Mutating a minibinder against an Acetobacteraceae signal peptidase

The target is an S26 family signal peptidase from Acetobacteraceae.

Target sequence: MLTGLGLIAVPTVAGWQSRVFWNASASVPLGLYIAAPADDIALGDLVLVRPPETLAAFLGERGYLARGVPLLKHVAALPPQVVCAEGTAIIVDGGSVAHRRATDRLGRALPTWHGCHALEPGEVLLLNGGEPDSLDGRYFGPLPRTSIVARLRPVWITGRGP

Starting minibinder: SVSPKDIKQIYVPDEPEEKDGKEVFYAVIKYRKGGKSKEKRYEVSSNIESIVEAVKKFFKEENQ

Predicted complex (target, then binder):
Amino acid sequence: MLTGLGLIAVPTVAGWQSRVFWNASASVPLGLYIAAPADDIALGDLVLVRPPETLAAFLGERGYLARGVPLLKHVAALPPQVVCAEGTAIIVDGGSVAHRRATDRLGRALPTWHGCHALEPGEVLLLNGGEPDSLDGRYFGPLPRTSIVARLRPVWITGRGP
Amino acid sequence: SVSPKDIKQIYVPDEPEEKDGKEVFYAVIKYRKGGKSKEKRYEVSSNIESIVEAVKKFFKEENQ
Repeated sequence: MLTGLGLIAVPTVAGWQSRVFWNASASVPLGLYIAAPADDIALGDLVLVRPPETLAAFLGERGYLARGVPLLKHVAALPPQVVCAEGTAIIVDGGSVAHRRATDRLGRALPTWHGCHALEPGEVLLLNGGEPDSLDGRYFGPLPRTSIVARLRPVWITGRGP
Repeated sequence: SVSPKDIKQIYVPDEPEEKDGKEVFYAVIKYRKGGKSKEKRYEVSSNIESIVEAVKKFFKEENQ
């Protein structure tokens, strides 16, 4: 009866010590990052992403990302920008920002989307555009803005990335 | 030895532990070494520098 009231505890930013994350993936520099609230995100921000369930299942089945492990991606487009996927190119407001591959390293087909979409409120395109091997919005398209759980800042980057 | 790629997770639990009448936070490092999953904890403060130092200490200890 009052279960919803018990679940609406006021979230507080506990101190930043509870929001550290270690990045071991190759698409973002290896190292230690600190999370901050994602209330105001901007183009280029590095963000911590909780994939929606269907995407999380796909990533887990392919062995790309264990279930429950978040993604680290940059904000590549926000409303009202227009995003297009044409051939291999991902285009934001008329500029090419990333290229997608047909297959992963094991030769398995990667997802595609096509056409142009003006991003609606509550949508975001997430890309690590300078990383050819990043599994991101070039394959999955825009995601709900609510997939972003935190902004990230690097606090200690190892010199030994892939 | 342990490299950065062997670390699976580093986090600080939101709830402190009580030690000698004081509340204490720990940085938890989950990692693989020799094909086994392992975990170490380091006392930290609210200062990000203490967490960075815990990670440096971890690598020093695991690579001796």

Every structure and effect described here comes from computer prediction, not from measurement.

In round 1, what Pro4Ser produces is weaker predicted binding than the starting design, our first incumbent. The binder's Pro4 sits in a loop, where it lies against the target's Thr158 and hydrogen bonds through the backbone to the target's Trp22. The serine variant cannot be placed reliably, but losing proline's rigid, nonpolar ring is a plausible cost.

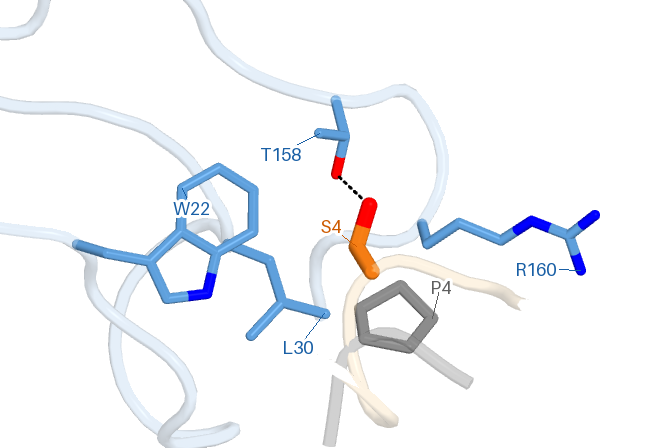
Pro4Ser near the target's Trp22, Leu30 and Thr158, with the old side chain in gray, the new one in orange and target residues in blue. The close-ups each come from a single predicted structure, whose polar contacts are dashed; the text goes by what most predictions agree on, which may be fewer bonds.

Round 2 tries Ile7Leu, a probable wash for affinity. The binder's Ile7, also in a loop, rests on the target's Trp22. Leucine offers the same nonpolar bulk with different branching, which may be why it is tolerated, though its placement is uncertain. A tie leaves the incumbent in place.

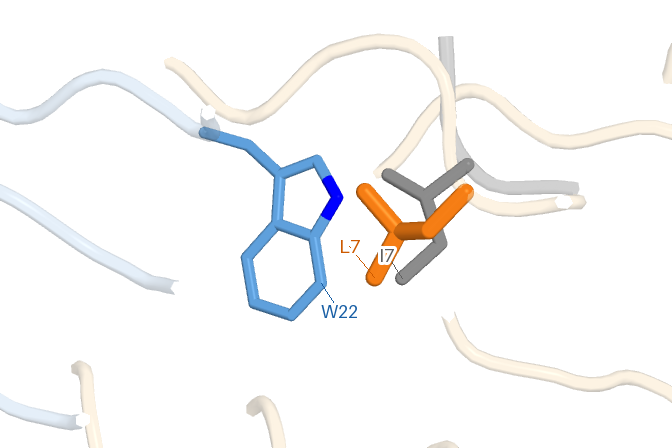
Ile7Leu laid onto the earlier pose, beside the target's Trp22.

After Asn47Val in round 3, the predicted affinity is lower. Asn47, in the binder loop leading into the helix, only grazes the target's Trp16, and the variant has no dependable pose. So slight a contact does not explain the loss.

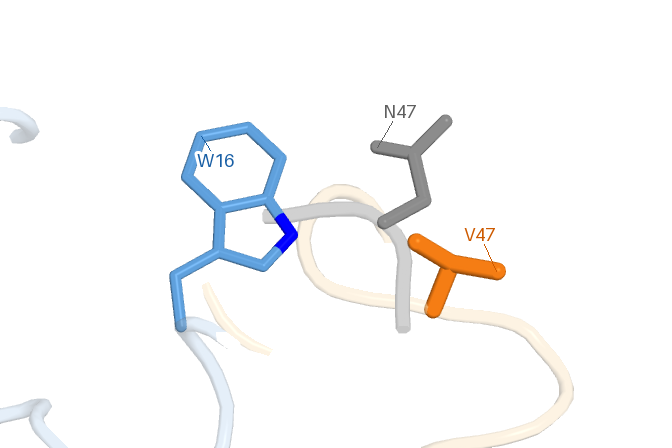
Asn47Val laid onto the earlier pose, beside the target's Trp16.

Round 4 combines Asp14Leu, Phe25Leu and Lys56Met, and the result is probably a worse binder. In the incumbent, the loop residue Asp14 hydrogen bonds to the target's Ser18, Phe25 on the third strand brushes the target's Gln17, and the helical Lys56 lies against the target's Trp156. Leucine's side chain cannot hydrogen bond, but with three changes and no trustworthy pose, no single mutation can be blamed.

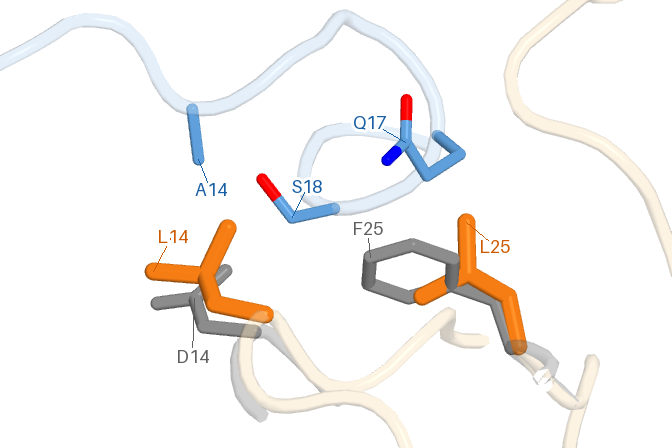
Asp14Leu and Phe25Leu laid onto the earlier pose, with the target's Ala14, Gln17 and Ser18.

Once Ser46Asp is introduced in round 5, the design is predicted to bind neither more tightly nor more weakly. The binder's loop residue Ser46 hardly reaches the target's Trp16 and Gln17, whereas Asp46 makes a backbone hydrogen bond with Trp16. An extra bond in a model need not bring a net gain, and this mutation is not kept.

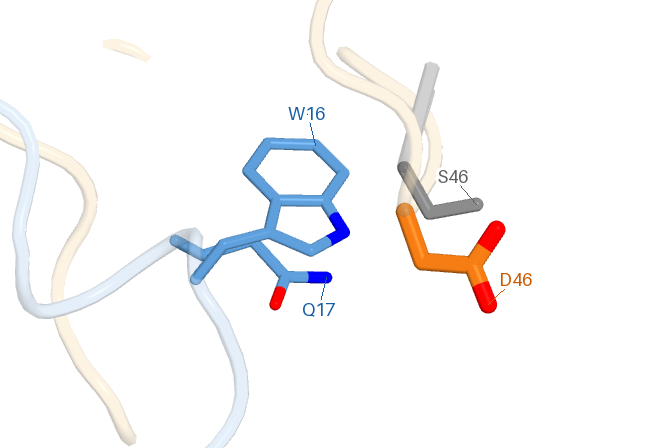
Ser46Asp with the target's Trp16 and Gln17.

In round 6, the Val55Arg form is expected to grip the target less tightly. Val55 projects from the binder's helix onto the target's Trp156. The arginine variant has no well-defined pose, but a long, charged side chain is probably a poor replacement for a compact hydrophobic one here.

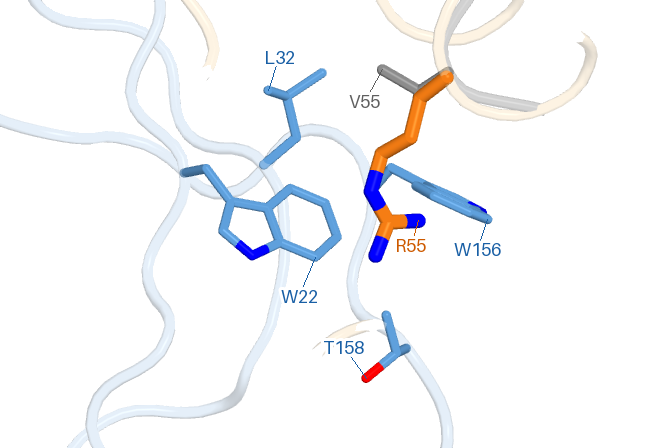
Val55Arg laid onto the earlier pose, among the target's Trp22, Leu32, Trp156 and Thr158.

What Asn47Ala produces in round 7 is essentially unaltered predicted binding. The pose is uncertain, but asparagine's amide and its faint contact with the target's Trp16 appear dispensable. The earlier loss with valine may therefore reflect something valine adds, such as branching close to the loop's backbone.

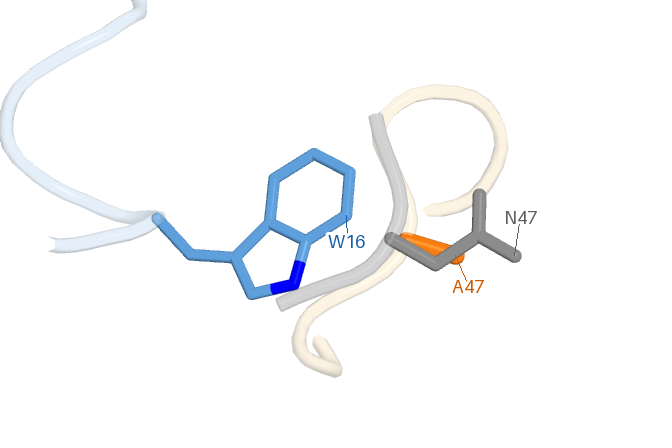
Asn47Ala beside the target's Trp16.

Round 8 brings Phe25Asn, with probably no effect on affinity. The binder's Phe25 makes only marginal contact with the target's Gln17. Although the variant cannot be positioned with confidence, tolerance of a small polar replacement suggests that the ring contributes little to the interface.

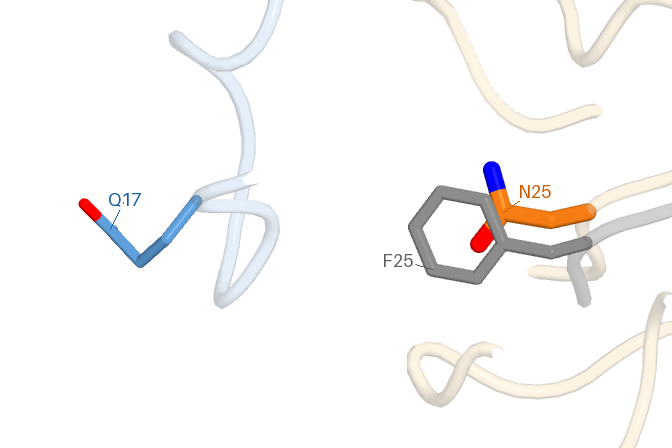
Phe25Asn beside the target's Gln17.

After Asn47Leu, Ile48Gln and Phe59Met together in round 9, the computed affinity is lower. Besides altering the loop at 47, this changes two hydrophobic contacts of the binder's helix: Ile48 on the target's Val155, and Phe59 on its Trp22 and Trp156. Making one polar and stripping the other of its ring could each hurt, but the effects cannot be separated and no reliable pose emerges.

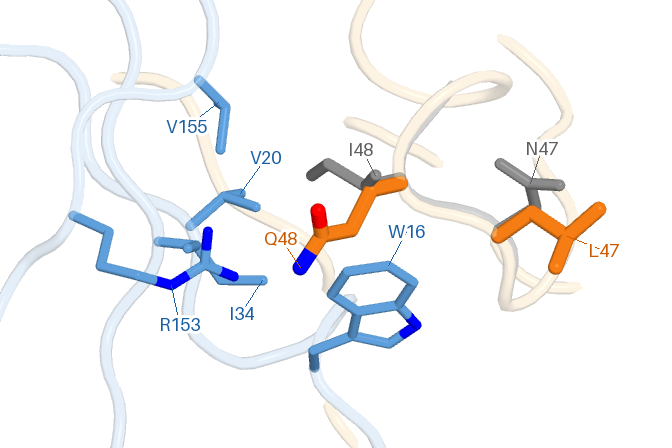
Ile48Gln and Asn47Leu laid onto the earlier pose, with the target's Trp16, Val20, Ile34, Arg153 and Val155.

Round 10 tests Tyr11Met, which probably makes a better binder. Tyr11, on the binder's first strand, just skims the target's Val20. Met11 has no consistent target contact, and the binder's Ile51 loses its packing against Val20, so the contacts do not account for the gain. The variant becomes the incumbent.

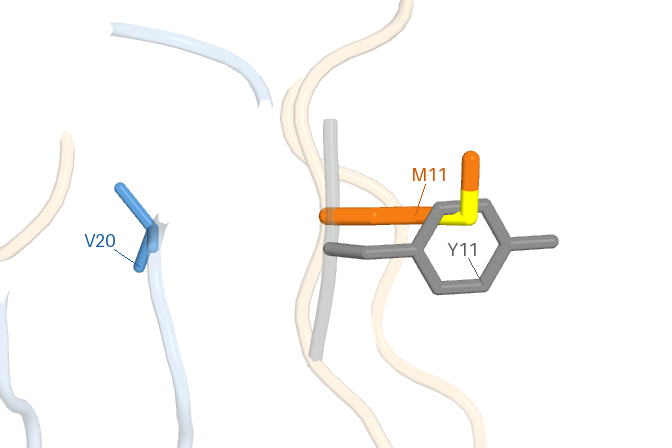
Tyr11Met beside the target's Val20.

Once Ser3Asp is added in round 11, the binder is expected to be neither stronger nor weaker. Neither serine nor aspartate at this loop position near the N-terminus keeps hold of the target, so the added charge presumably has little to act on. The incumbent stays.

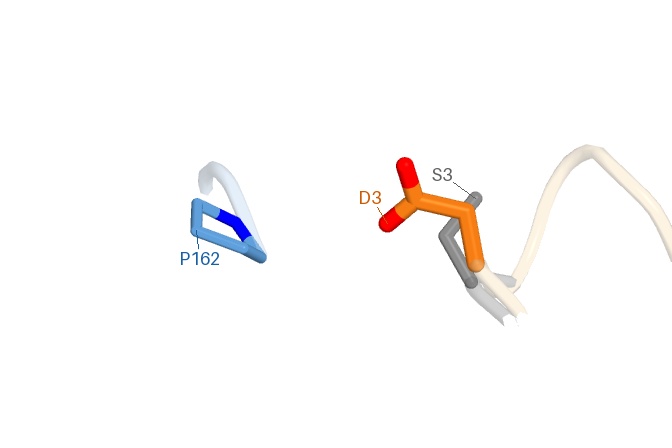
Ser3Asp near the target's Pro162, with the old binder laid onto the new pose.

In round 12, the Phe59Tyr form is predicted to hold the target far less tightly. The binder's Phe59 packs against two target tryptophans, Trp22 and Trp156. Tyrosine adds only a hydroxyl, yet the model no longer settles on a pose. That group may lack room, or may be buried without a hydrogen bonding partner.

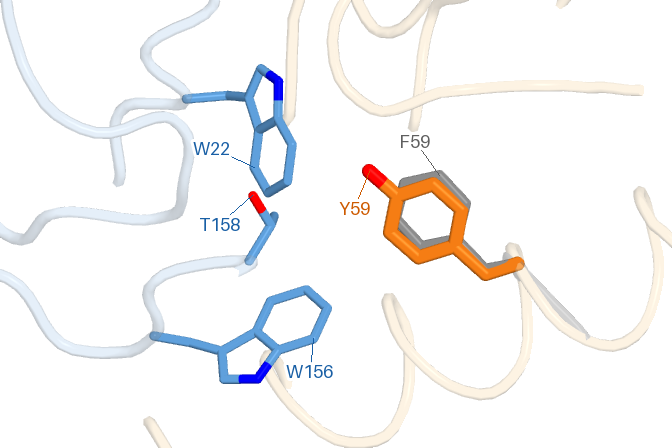
Phe59Tyr laid onto the earlier pose, with the target's Trp22, Trp156 and Thr158.

What Asp14Arg produces in round 13 is much tighter predicted binding. In the current incumbent, the binder's Asp14 rests against the target's Ala14. Arg14 instead packs along the target's Ser18 and Arg19, forms a backbone-to-backbone hydrogen bond with Gln17, and hydrogen bonds to the backbone of Ala35. Arginine's reach and its hydrogen bond donors plausibly suit this exposed backbone.

The pose also shifts. The binder's Val12 gains backbone hydrogen bonds with the target's Ser18 and Arg19, and Pro4 gains contact with the target's Leu30, while Val55 loses a contact with the target's Trp22. The benefit may thus extend well beyond one side chain. The new incumbent carries Tyr11Met and Asp14Arg.

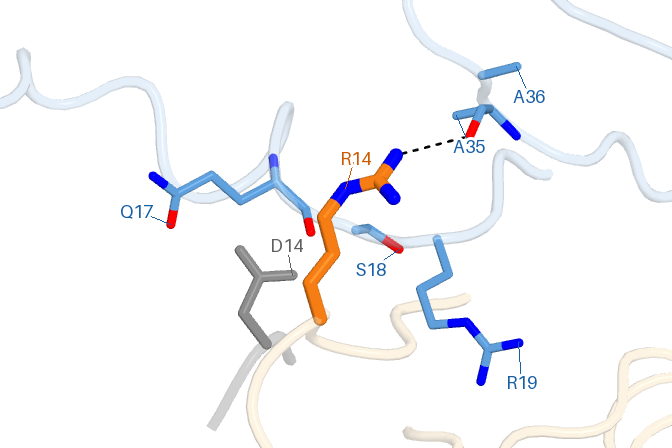
Asp14Arg with the target's Gln17, Ser18, Arg19, Ala35 and Ala36, the old binder laid onto the new pose.

Round 14 makes Ile10Val, a probable large impairment of binding. Ile10, on the binder's first strand, packs against the target's Trp22 and Leu32, and valine still touches both. However, the pose moves: Val55 regains the target's Trp22, but Val12 loses its hydrogen bonds to Ser18 and Arg19 and its packing on Val20. One carbon fewer seems enough to reseat the binder and pull the neighboring loop out of register.

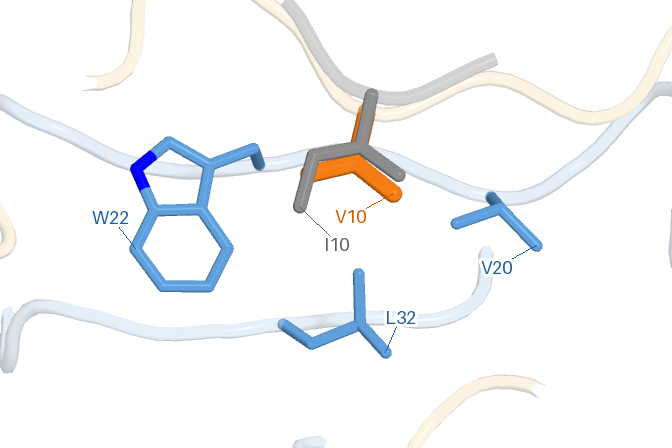
Ile10Val with the target's Val20, Trp22 and Leu32, the old binder laid onto the new pose.

After Phe59Tyr is tried again in round 15, now alongside Arg14, the predicted affinity is much lower. Phenylalanine's packing on the target's Trp22 and Trp156 again gives way to an unresolved pose. The same result in two backgrounds strengthens the inference that a hydroxyl does not fit here.

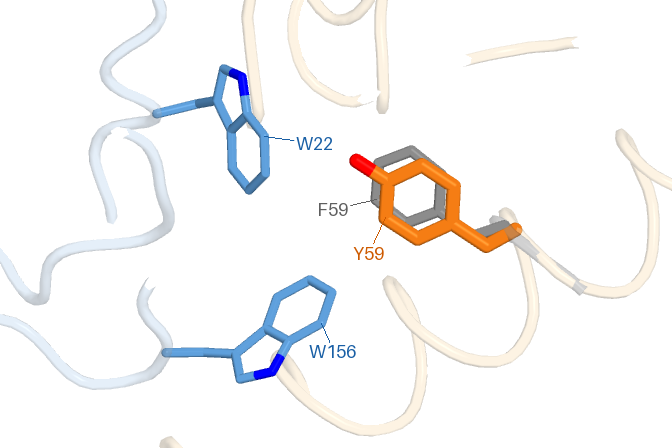
Phe59Tyr laid onto the earlier pose, with the target's Trp22 and Trp156.

Round 16 introduces Ile10Tyr, probably a neutral change for binding. Tyrosine keeps the contacts with the target's Trp22 and Leu32 and adds Val20, and the binder's Val55 picks up Trp22. In exchange, Pro4 leaves the target's Leu30 and Ile51 leaves its Val20. Taken with the valine result, this suggests that position 10 needs a minimum bulk and tolerates more without profiting from it. Ile10 stays.

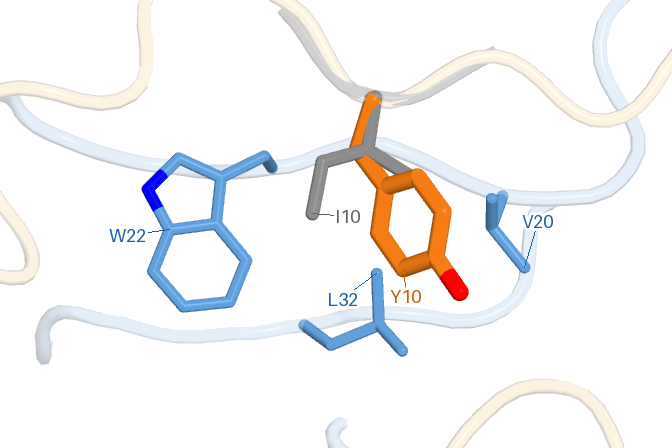
Ile10Tyr with the target's Val20, Trp22 and Leu32, the old binder laid onto the new pose.

Once Pro13Ser is introduced in round 17, the design becomes a weaker binder in the prediction. The binder's loop residue Pro13 only brushes the target's Gln17, Ser18 and Arg19, while Ser13 packs on Trp16 and makes a backbone hydrogen bond with Gln17. In the shifted pose, Met11 also meets Trp16, but Val12 trades its bonds with Ser18 and Arg19 for one with Gln17, and Ile10 loses the target's Leu32. Proline probably matters by holding the loop in shape, despite touching so little.

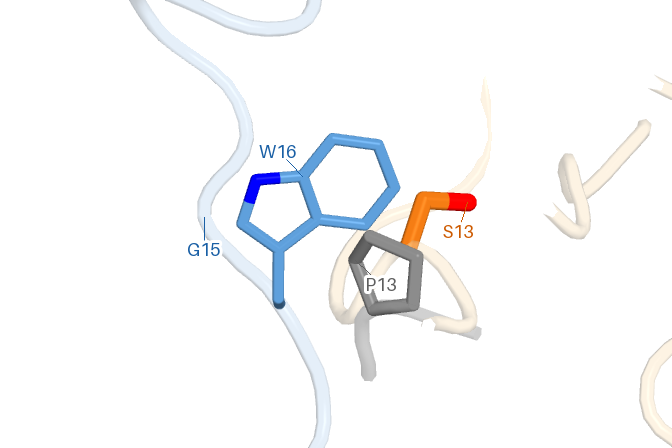
Pro13Ser with the target's Gly15 and Trp16, the old binder laid onto the new pose.

In round 18, the form carrying Val2Leu, Pro4Phe and Asn47Asp is predicted to grip the target far more tightly. All three lie in binder loops. Phe4 keeps proline's backbone hydrogen bond to the target's Trp22 and its packing on Trp22, Leu30 and Thr158, and also reaches Gly31 and Trp156. Position 2 has no lasting target contact before or after, Asp47 gives up a slight touch on the target's Arg19, and Arg14 loses its backbone bond with Gln17.

A larger ring covering more hydrophobic surface is an attractive explanation, and it agrees with the loss seen for serine at position 4. Still, none of these mutations is tested alone, so the credit belongs to the set. All three join the incumbent.

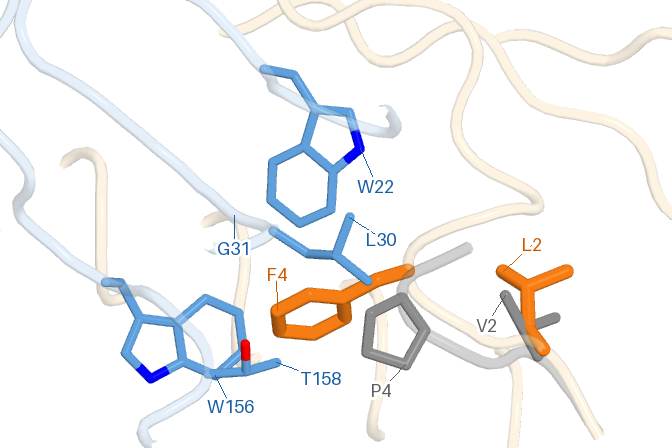
Pro4Phe and Val2Leu with the target's Trp22, Leu30, Gly31, Trp156 and Thr158.

What Ile51Leu produces in round 19 is much weaker predicted binding. The binder's helical Ile51 packs on the target's Val20, and leucine touches Trp16 and Leu32 as well, but the pose shifts. The binder's Ser46 and Ile48 gain contacts with Trp16, and Val12 with Gln17. Meanwhile, Phe4 loses its hydrogen bond to the target's Trp22, Lys5 loses Leu30 and Ile10 loses Leu32. Leucine's different branching apparently repositions the binder at the expense of more valuable contacts.

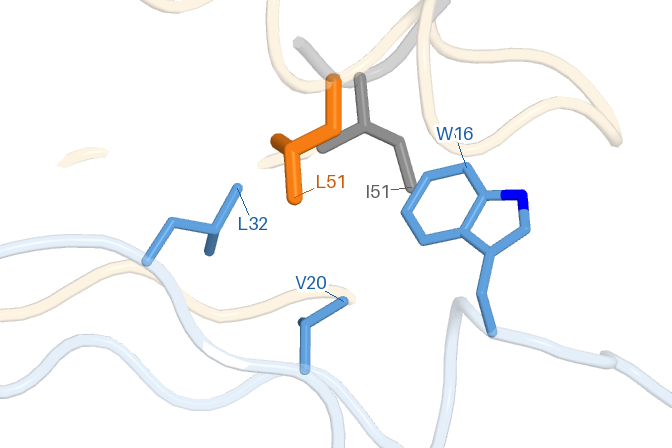
Ile51Leu with the target's Trp16, Val20 and Leu32, the old binder laid onto the new pose.

The best design overall is the incumbent from round 18, carrying Val2Leu, Pro4Phe, Tyr11Met, Asp14Arg and Asn47Asp. It has a confidently modelled interface and is predicted to bind far better than the starting design.

Final sequence: SLSFKDIKQIMVPREPEEKDGKEVFYAVIKYRKGGKSKEKRYEVSSDIESIVEAVKKFFKEENQ

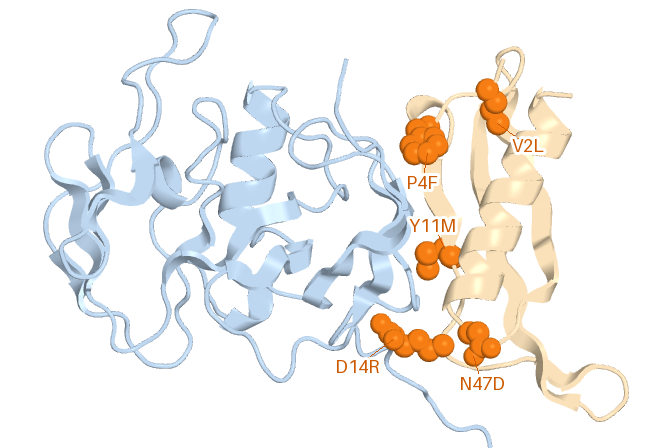
The whole final complex, with the target in pale blue, the binder in pale orange and side chains that differ from the start as orange spheres.

The predictions favor a binder that covers the target's hydrophobic surface around Trp22 and Trp156 with well-fitted nonpolar side chains. Phenylalanine at binder position 59 contacts both tryptophans, as does phenylalanine at 4, though the latter is supported only as part of a combination. Position 7 accepts isoleucine or leucine, while position 10, on Trp22 and Leu32, appears to need at least isoleucine's bulk. Along the helix, Ile48, Val52, Val55 and Lys56 cover the target's Ile34, Val155 and Trp156, and isoleucine is preferred to leucine at 51, against Val20.

Along the target's loop from Trp16 to Arg19, the predictions favor hydrogen bonds involving the backbone. These come from the binder's Val12 and Ser46 and from a long donor, Arg14, which also reaches the target's Ala35. Pro13 probably keeps Val12 and Arg14 aligned, and methionine is preferred to tyrosine at 11 for reasons that remain unclear.

The models argue against serine at 4 or 13, valine at 10 or 47, arginine at 55 and tyrosine at 59, and show little to gain from the changes tried at 3, 25 and 46. Above all, they favor preserving the hydrophobic packing and the loop's hydrogen bonds together, since mutations that add local contacts while displacing these are predicted to bind more weakly.